The target is a toxin of the RelE/ParE family, part of a type II toxin-antitoxin system from the Terrabacteria group. The site spans strands, helices and loops, and mixes hydrophobic side chains with acidic ones.

Target sequence: MASYRVSVDRQARKEIRRLPGDMRQRVIRILRALEKKPRPHTGHLLDTAKAGIELDAGVDLYRIRMESWRIVYVIEDEWELITVPAIRKRPPYQYEDLEGLMGRV

The binder is a nanobody, which starts as: QVQLQESGGGLVQPGGSLRLSCAASGFPIIYSKMGWVRQAPEKGLEWVSVIHHFSDTTYYADSVKGRFTVSRDNAKNTLYLQMNSLKPEDAAQYYCAKDFSGRTNELVGVRGQGTQVTVSS

Folding the sequences together gives this model.
């Protein structure tokens, strides 16, 4: 029963708490499922190379759509770790998901 | 061109505190798994801490847990290591590292020239 550990960032935890109750339960179910299947068919690999971002081998940035919301997360295979920095309202393009993660002031 | 420059080392008494800084240029540090490693005289490298890509998730070596805190300031593109309750065993050259791999004492990727921490009476 090997699985990935899911670590939800402080900001993402705040965003989850602010979701409607049915959406919050759905996010929790999705995050729990990622422990066993980190790359579900419903997920979308973000094209970090197109955005000029170079990641280590075995590190991927993924997005799962949930109505008008997106769960953005990082998969690090070597660490068997998933980190969840953001739950974001519908951005129009892939680069805006990455900008949100950069912690704009 | 990727560059890392450590600072903030110095001489401190046992039980004292220091804050190390690592100024990064050539890349946004939030894109990378950043970390601290250290090397004492005649010893190999020892990983100290790591902070993960795009995340507040951190890990620490057992020898420093509860005493050291890694953080980053994305606006200043700077990584920090707050070191409290310093011990003589913490005396070492401290290096900031980009694209830190694994949970071993293996250093892969770019590092700076380091900053010296000395702990003595």
């Amino acid at each position: 029963m090997a699985s990935y550990r899911v670590s939800v960032d402080r900001q993402a935890r705040k965003e989850i708490r602010r979701l409607p109750g049915d959406m919050r339960q759905r996010v929790i179910r999705i995050l729990r499922a990622l422990e066993k299947k980190p790359r579900p068919h419903t997920g979308h690999l973000l094209d970090t190379a197109k955005a000029g971002i170079e990641l280590d081998a075995g590190v991927d940035l993924y997005r799962i759509r949930m109505e008008s919301w997106r769960i953005v997360y990082v998969i690090e295979d070597e660490w068997e770790l998933i980190t969840v920095p953001a739950i974001r309202k519908r951005p129009p393009y892939q680069y805006e998901d990455l900008e949100g993660l950069m912690g704009r002031v | 061109q990727v560059q890392l420059q450590e600072s903030g080392g110095g001489l401190v008494q046992p039980g004292g505190s220091l804050r190390l800084s690592c100024a990064a240029s050539g890349f946004p540090i939030i894109y990378s798994k950043m970390g601290w490693v250290r090397q004492a005289p005649e010893k190999g490298l020892e990983w100290v801490s790591v902070i993960h890509h795009f995340s507040d998730t951190t890990y620490y070596a057992d020898s420093v847990k509860g005493r050291f805190t890694v953080s980053r300031d994305n606006a200043k593109n700077t990584l920090y290591l707050q070191m409290n309750s310093l011990k003589p065993e913490d005396a070492a050259q401290y290096y900031c590292a980009k694209d830190f791999s694994g949970r071993t004492n293996e250093l892969v990727g770019v590092r700076g020239q380091g900053t010296q921490v000395t702990v003595s009476s």

Every verdict on binding here comes from scoring the interface of a predicted structure, so structures and outcomes alike are computed, not measured. Numbering is sequential along each chain and follows no antibody scheme. Each step makes one or two swaps in the reference, the best design so far, and is compared with it.

Q: What does H53A, in the binder's CDR2, do to the starting design?

A: The swap is predicted to be neutral. Binder His53 rests against target Val59 and hydrogen-bonds to target Glu76, whereas alanine only grazes them. Meanwhile binder Ser32 and the backbone of binder Lys33 gain hydrogen bonds to target Asp56, which may offset the loss. The starting design remains the reference.

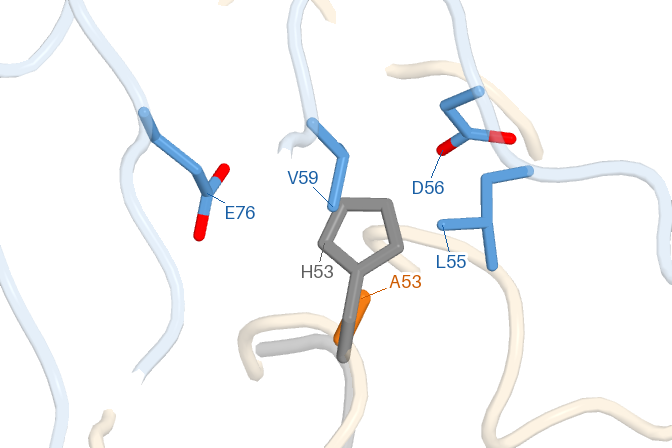
H53A is shown with the old side chain in gray, the new one in orange, and target Leu55, Asp56, Val59 and Glu76 in blue. Here and below, any dashes link polar atoms that lie close in one sampled model; only those that persist from model to model count as bonds in the text.

Q: How does G102H, in CDR3, fare?

A: Predicted binding is reduced. Binder Gly102 makes only faint contact with target Glu78 and Trp79. The histidine variant cannot be placed reliably, so there are no new contacts to explain the result, and the reference stands.

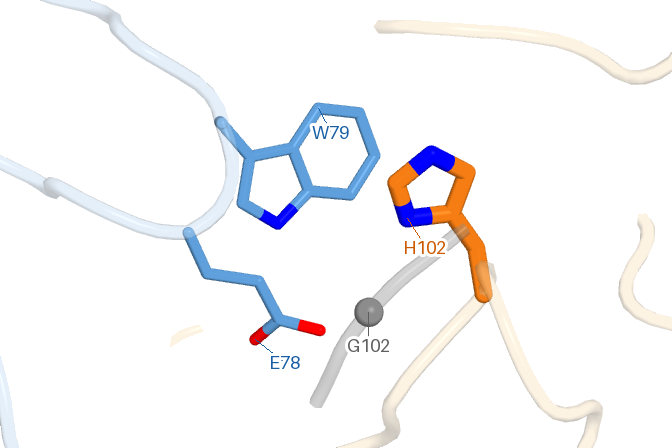
G102H appears beside target Glu78 and Trp79.

Q: What if F54R trades an aromatic ring in CDR2 for a positive charge?

A: Predicted binding is essentially unchanged. Binder Phe54 sits among the target's hydrophobic Leu55, Leu61, Val74 and Leu101. Arginine instead forms a salt bridge with target Glu76 and lies against Thr83 and Arg104, and the binder shifts, gaining some contacts and losing others. One arrangement seems to substitute for the other, and the swap is not kept.

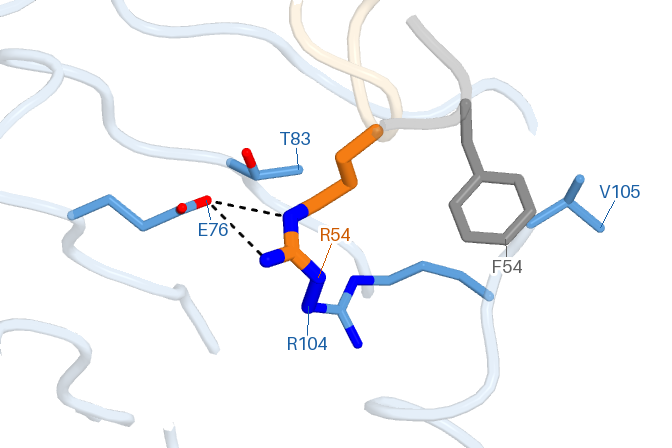
F54R is shown with the old binder laid onto the new pose, near target Glu76, Thr83, Arg104 and Val105.

Q: What comes of pairing F54Y with R103L in CDR3?

A: The calculation strongly disfavors the pair, and it is dropped. In the reference, binder Phe54 occupies its hydrophobic patch, while binder Arg103 leans on target Trp79 and hydrogen-bonds to its backbone. Tyrosine adds a polar hydroxyl, and a leucine side chain cannot hydrogen-bond. Either could matter, but the variant has no dependable pose and this step cannot separate them.

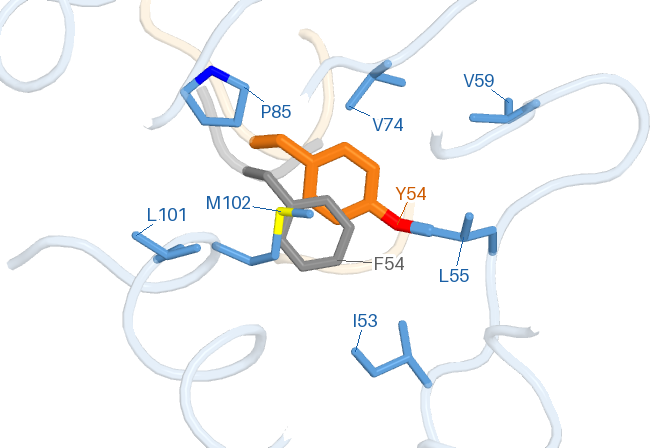
F54Y is drawn among target residues including Leu55, Val74, Leu101 and Met102.

Q: Where does I30L, in CDR1, leave the design?

A: It is about as likely to bind as before, by the model. Isoleucine and leucine both lie against target Met102, suggesting that either hydrophobic shape serves. Elsewhere binder Tyr31 gains a hydrogen bond to target Glu99, and binder Phe54 loses touch with target Leu101. The reference keeps Ile30.

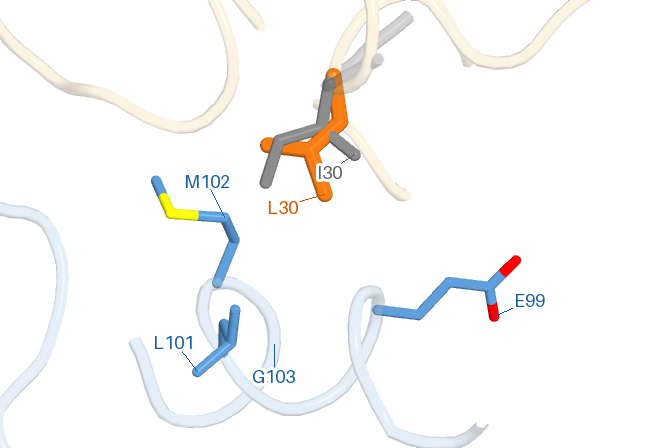
I30L appears with target Glu99, Leu101, Met102 and Gly103.

Q: What happens when H53A and G102H are made together?

A: The combination is predicted to be beneficial, and it becomes the reference. Binder Ala53 gives up the histidine's hydrogen bond to target Glu76, while binder His102 makes a backbone hydrogen bond to target Glu78, which glycine only brushed. Target Asp56 gains a hydrogen bond from binder Ser32 and a salt bridge with binder Lys98, though binder Arg103 stops leaning on target Trp79. Alone, one swap is neutral and the other deleterious, so the gain belongs to the pair. Perhaps the smaller residue at 53 lets the loops settle in a way that accommodates His102.

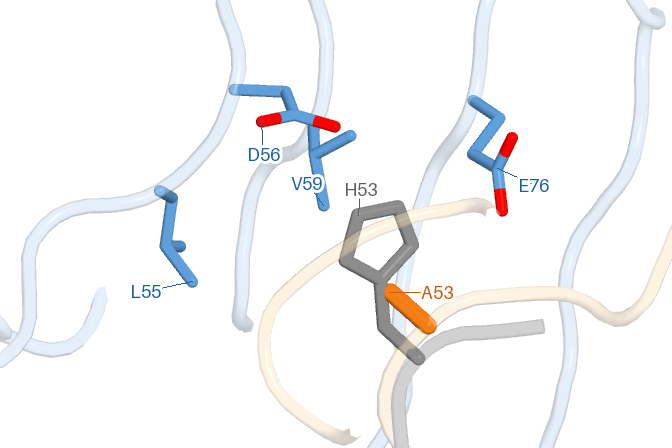
H53A is shown near target Leu55, Asp56, Val59 and Glu76.

Q: How does this reference respond to S55N in CDR2 with K98Y in CDR3?

A: Predicted binding is sharply reduced, and neither swap is kept. Binder Ser55 hydrogen-bonds to target Asp9 and touches Thr83, while binder Lys98 pairs with target Asp56. Tyrosine cannot supply that charge, and asparagine needs more room than serine. With the variant's placement uncertain, neither can be singled out.

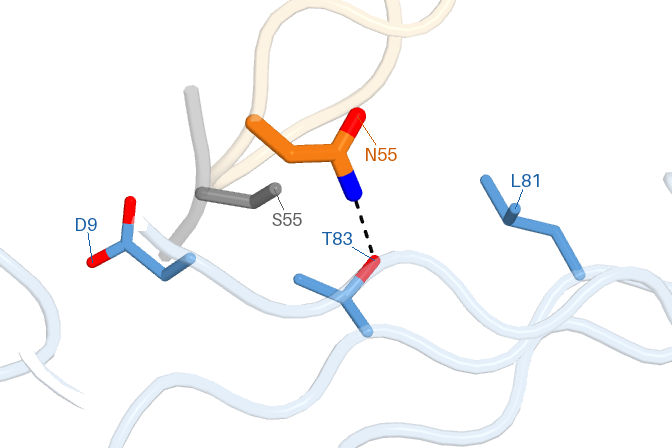
S55N is drawn with target Asp9, Leu81 and Thr83.

Q: What is the effect of H52Q, also in CDR2?

A: By the model, this variant is far less likely to bind. Binder His52 hydrogen-bonds to target Glu76 and nestles against Trp79 and Leu81. Glutamine can also hydrogen-bond, yet no trustworthy pose emerges, which suggests that the flat ring's fit matters too. His52 stays.

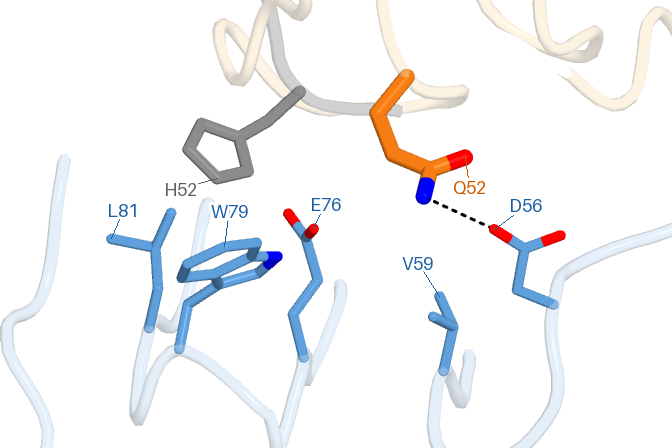
H52Q appears among target Asp56, Val59, Glu76, Trp79 and Leu81.

Q: And D99L, which removes a negative charge from CDR3?

A: The swap is predicted to be strongly deleterious. Binder Asp99 lies against target Asp56, so removing one of these like charges might look helpful. Yet the leucine variant has no well-defined position on the target. The contacts do not explain this, though aspartate might support the loop's shape. It is retained.

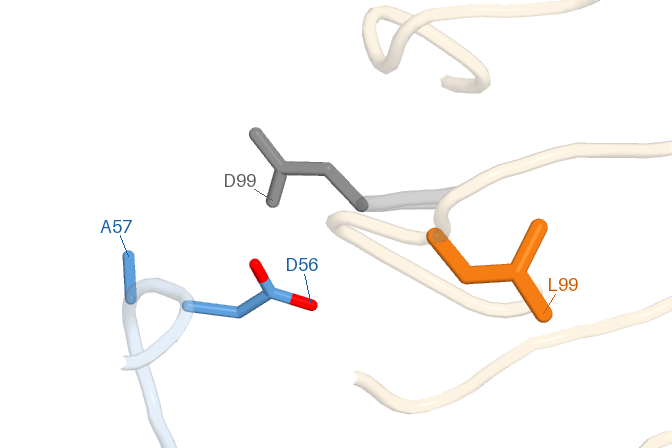
D99L is shown next to target Asp56 and Ala57.

Q: What does F54Y do on its own?

A: It is heavily disfavored by the calculation. Binder Phe54 now contacts target Leu55, Leu61, Val74 and Met102, and with tyrosine the complex cannot be modelled with confidence. Burying a hydroxyl among those side chains is plausibly costly. Arginine may have escaped such a cost because its long, flexible chain reaches target Glu76 in a shifted pose. The reference keeps phenylalanine.

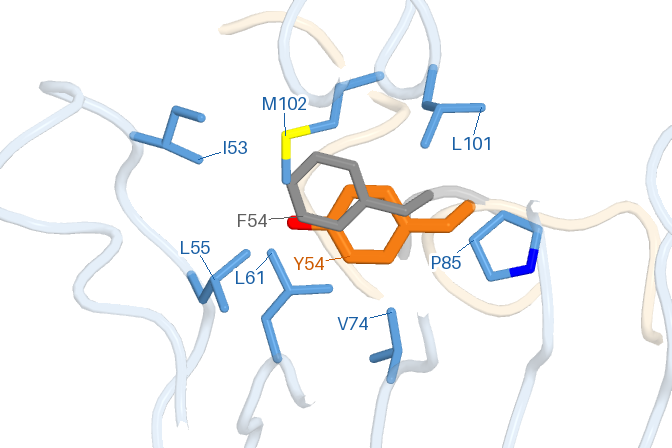
F54Y appears among target residues including Leu55, Leu61, Val74 and Met102.

Q: What follows from F100L, in CDR3?

A: The design is less likely to bind, by the model, and is set aside. Binder Phe100 has no consistent contact with the target, and leucine only skims target Glu78 and Trp79. Binder Tyr59 gains a hydrogen bond to target Arg5, while binder Thr57 loses contact with target Thr83. The effect may be indirect, with the ring helping to hold CDR3 in shape.

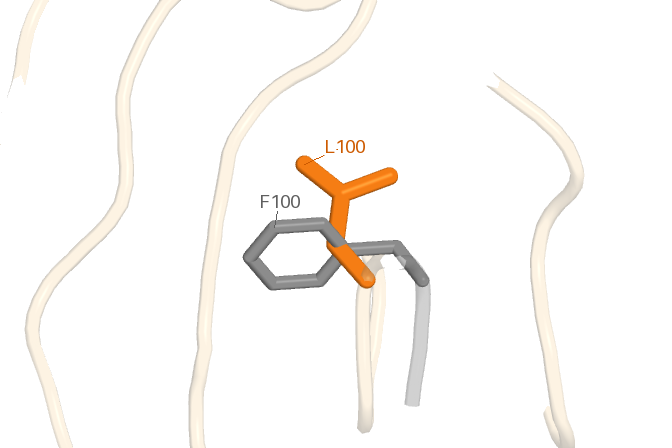
F100L is shown with no target residue close enough to be drawn.

Q: Suppose K33P puts a proline into CDR1. What then?

A: Predicted binding is improved, and the swap is carried forward. Binder Lys33 has a salt bridge with target Glu76, a backbone hydrogen bond to target Asp56 and contact with target Trp79. Proline simply rests against Glu76. However, the backbone of binder Ala53 now hydrogen-bonds to that glutamate, and binder Thr57 settles against target Ser7. A compact, rigid residue may seat the neighboring loop well enough to outweigh a lost salt bridge.

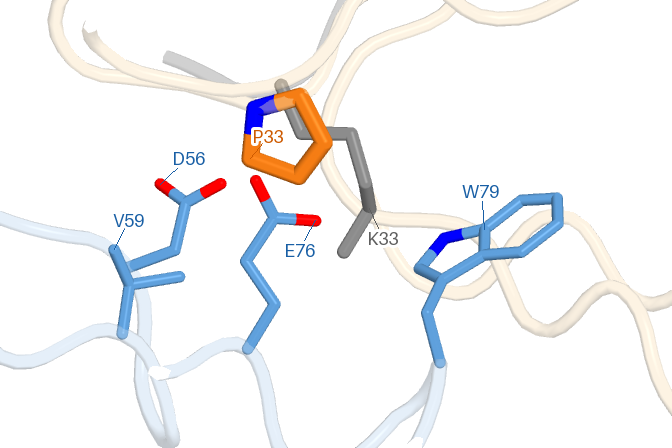
K33P is drawn with target Asp56, Val59, Glu76 and Trp79.

Q: How does Y59W, a larger ring in CDR2, compare?

A: Predicted binding is greatly reduced. Binder Tyr59 lies against target Trp79, whereas the tryptophan variant finds no convincing pose. The bulkier ring may not fit there, although that is only an inference. Tyr59 remains.

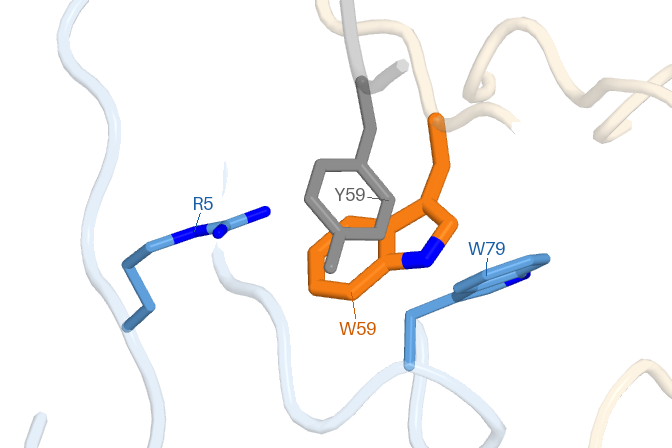
Y59W appears beside target Arg5 and Trp79.

Q: What about Y31I, from aromatic to aliphatic in CDR1?

A: The calculation favors it, and it joins the reference. Binder Tyr31 touches target Ile53, Leu55 and Met102, and isoleucine keeps Ile53 and Met102. Binder Pro28 gains contact with target Met102, binder Pro33 meets target Val59, and binder Phe54 exchanges target Leu61 for Leu98. A smaller, wholly nonpolar side chain seems to let its neighbors close in on this hydrophobic surface.

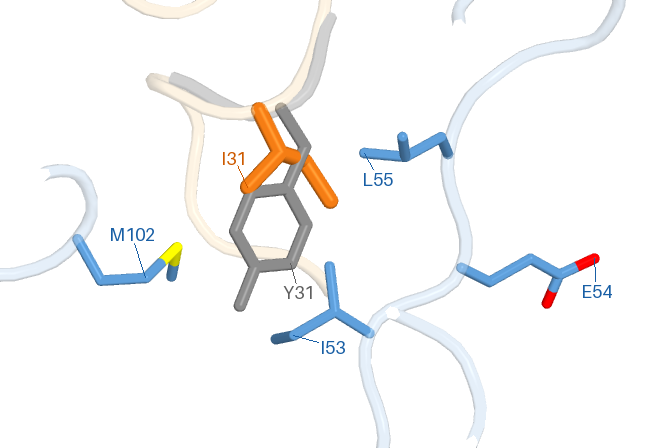
Y31I is shown with target Ile53, Glu54, Leu55 and Met102.

Q: What results from combining A53W with D99L?

A: The pair is predicted to be highly deleterious and is discarded. In the reference, the backbone of binder Ala53 bonds to target Glu76, and binder Asp99 adjoins target Asp56. The variant's pose is unresolved. Tryptophan may crowd the interface, but D99L alone is already strongly disfavored in an earlier reference, so this step says little about A53W itself.

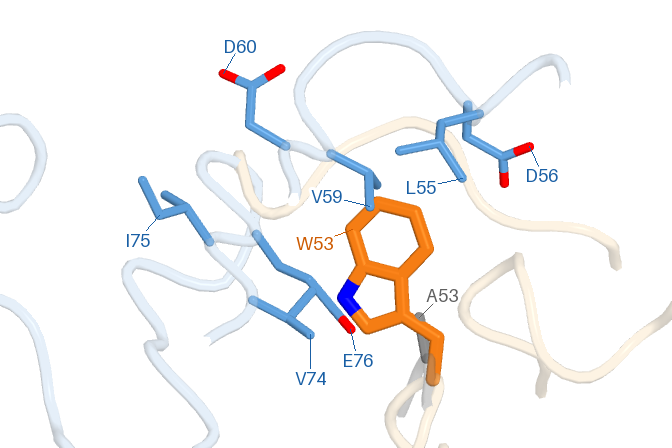
A53W is shown with the variant laid onto the earlier design's pose, near target residues including Asp56, Val59, Val74 and Glu76.

Q: How does I31N, placing an amide in CDR1, turn out?

A: It is disfavored by the calculation. Binder Ile31 contacts target Ile53 and Met102, while asparagine lies against target Leu55 instead, and binder Phe54 moves back from target Leu98 to Leu61. Since isoleucine outranks both tyrosine and asparagine, this position appears to prefer a compact hydrophobic side chain. Ile31 is kept.

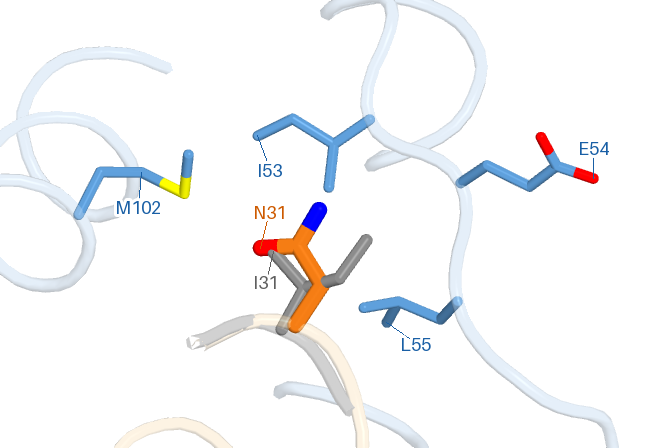
I31N is drawn with target Ile53, Glu54, Leu55 and Met102.

The best design overall carries Y31I, K33P, H53A and G102H. Its predicted binding is greatly improved over the start, and its interface is modelled with confidence.

Its sequence is: QVQLQESGGGLVQPGGSLRLSCAASGFPIIISPMGWVRQAPEKGLEWVSVIHAFSDTTYYADSVKGRFTVSRDNAKNTLYLQMNSLKPEDAAQYYCAKDFSHRTNELVGVRGQGTQVTVSS

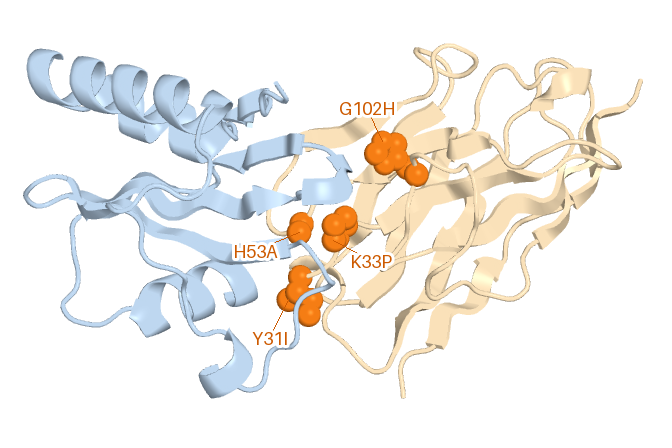
The whole final complex is shown with the target in pale blue, the binder in pale orange, and the side chains that differ from the start as orange spheres.

For this target, the predictions favor nonpolar cover for the patch around its Ile53, Leu55, Val74 and Met102. The binder supplies this with Pro28, isoleucine or leucine at 30, Ile31 and Phe54. Around target Glu76 and Trp79, they favor the rings of binder His52 and Tyr59, with a compact Pro33 nearby. Binder Ala53 is favored in partnership with His102, which reaches target Glu78.

Polar contacts complete the modelled interface: binder Ser32 and Lys98 meet target Asp56, binder Arg103 pairs with target Glu78, and binder Thr57 bonds to target Ser7. The predictions also favor keeping binder Asp99 and Phe100, although their contacts do not show why. In the binder, they advise against tyrosine at 54, glutamine at 52, tryptophan at 59, asparagine at 31, and leucine at 99 or 100.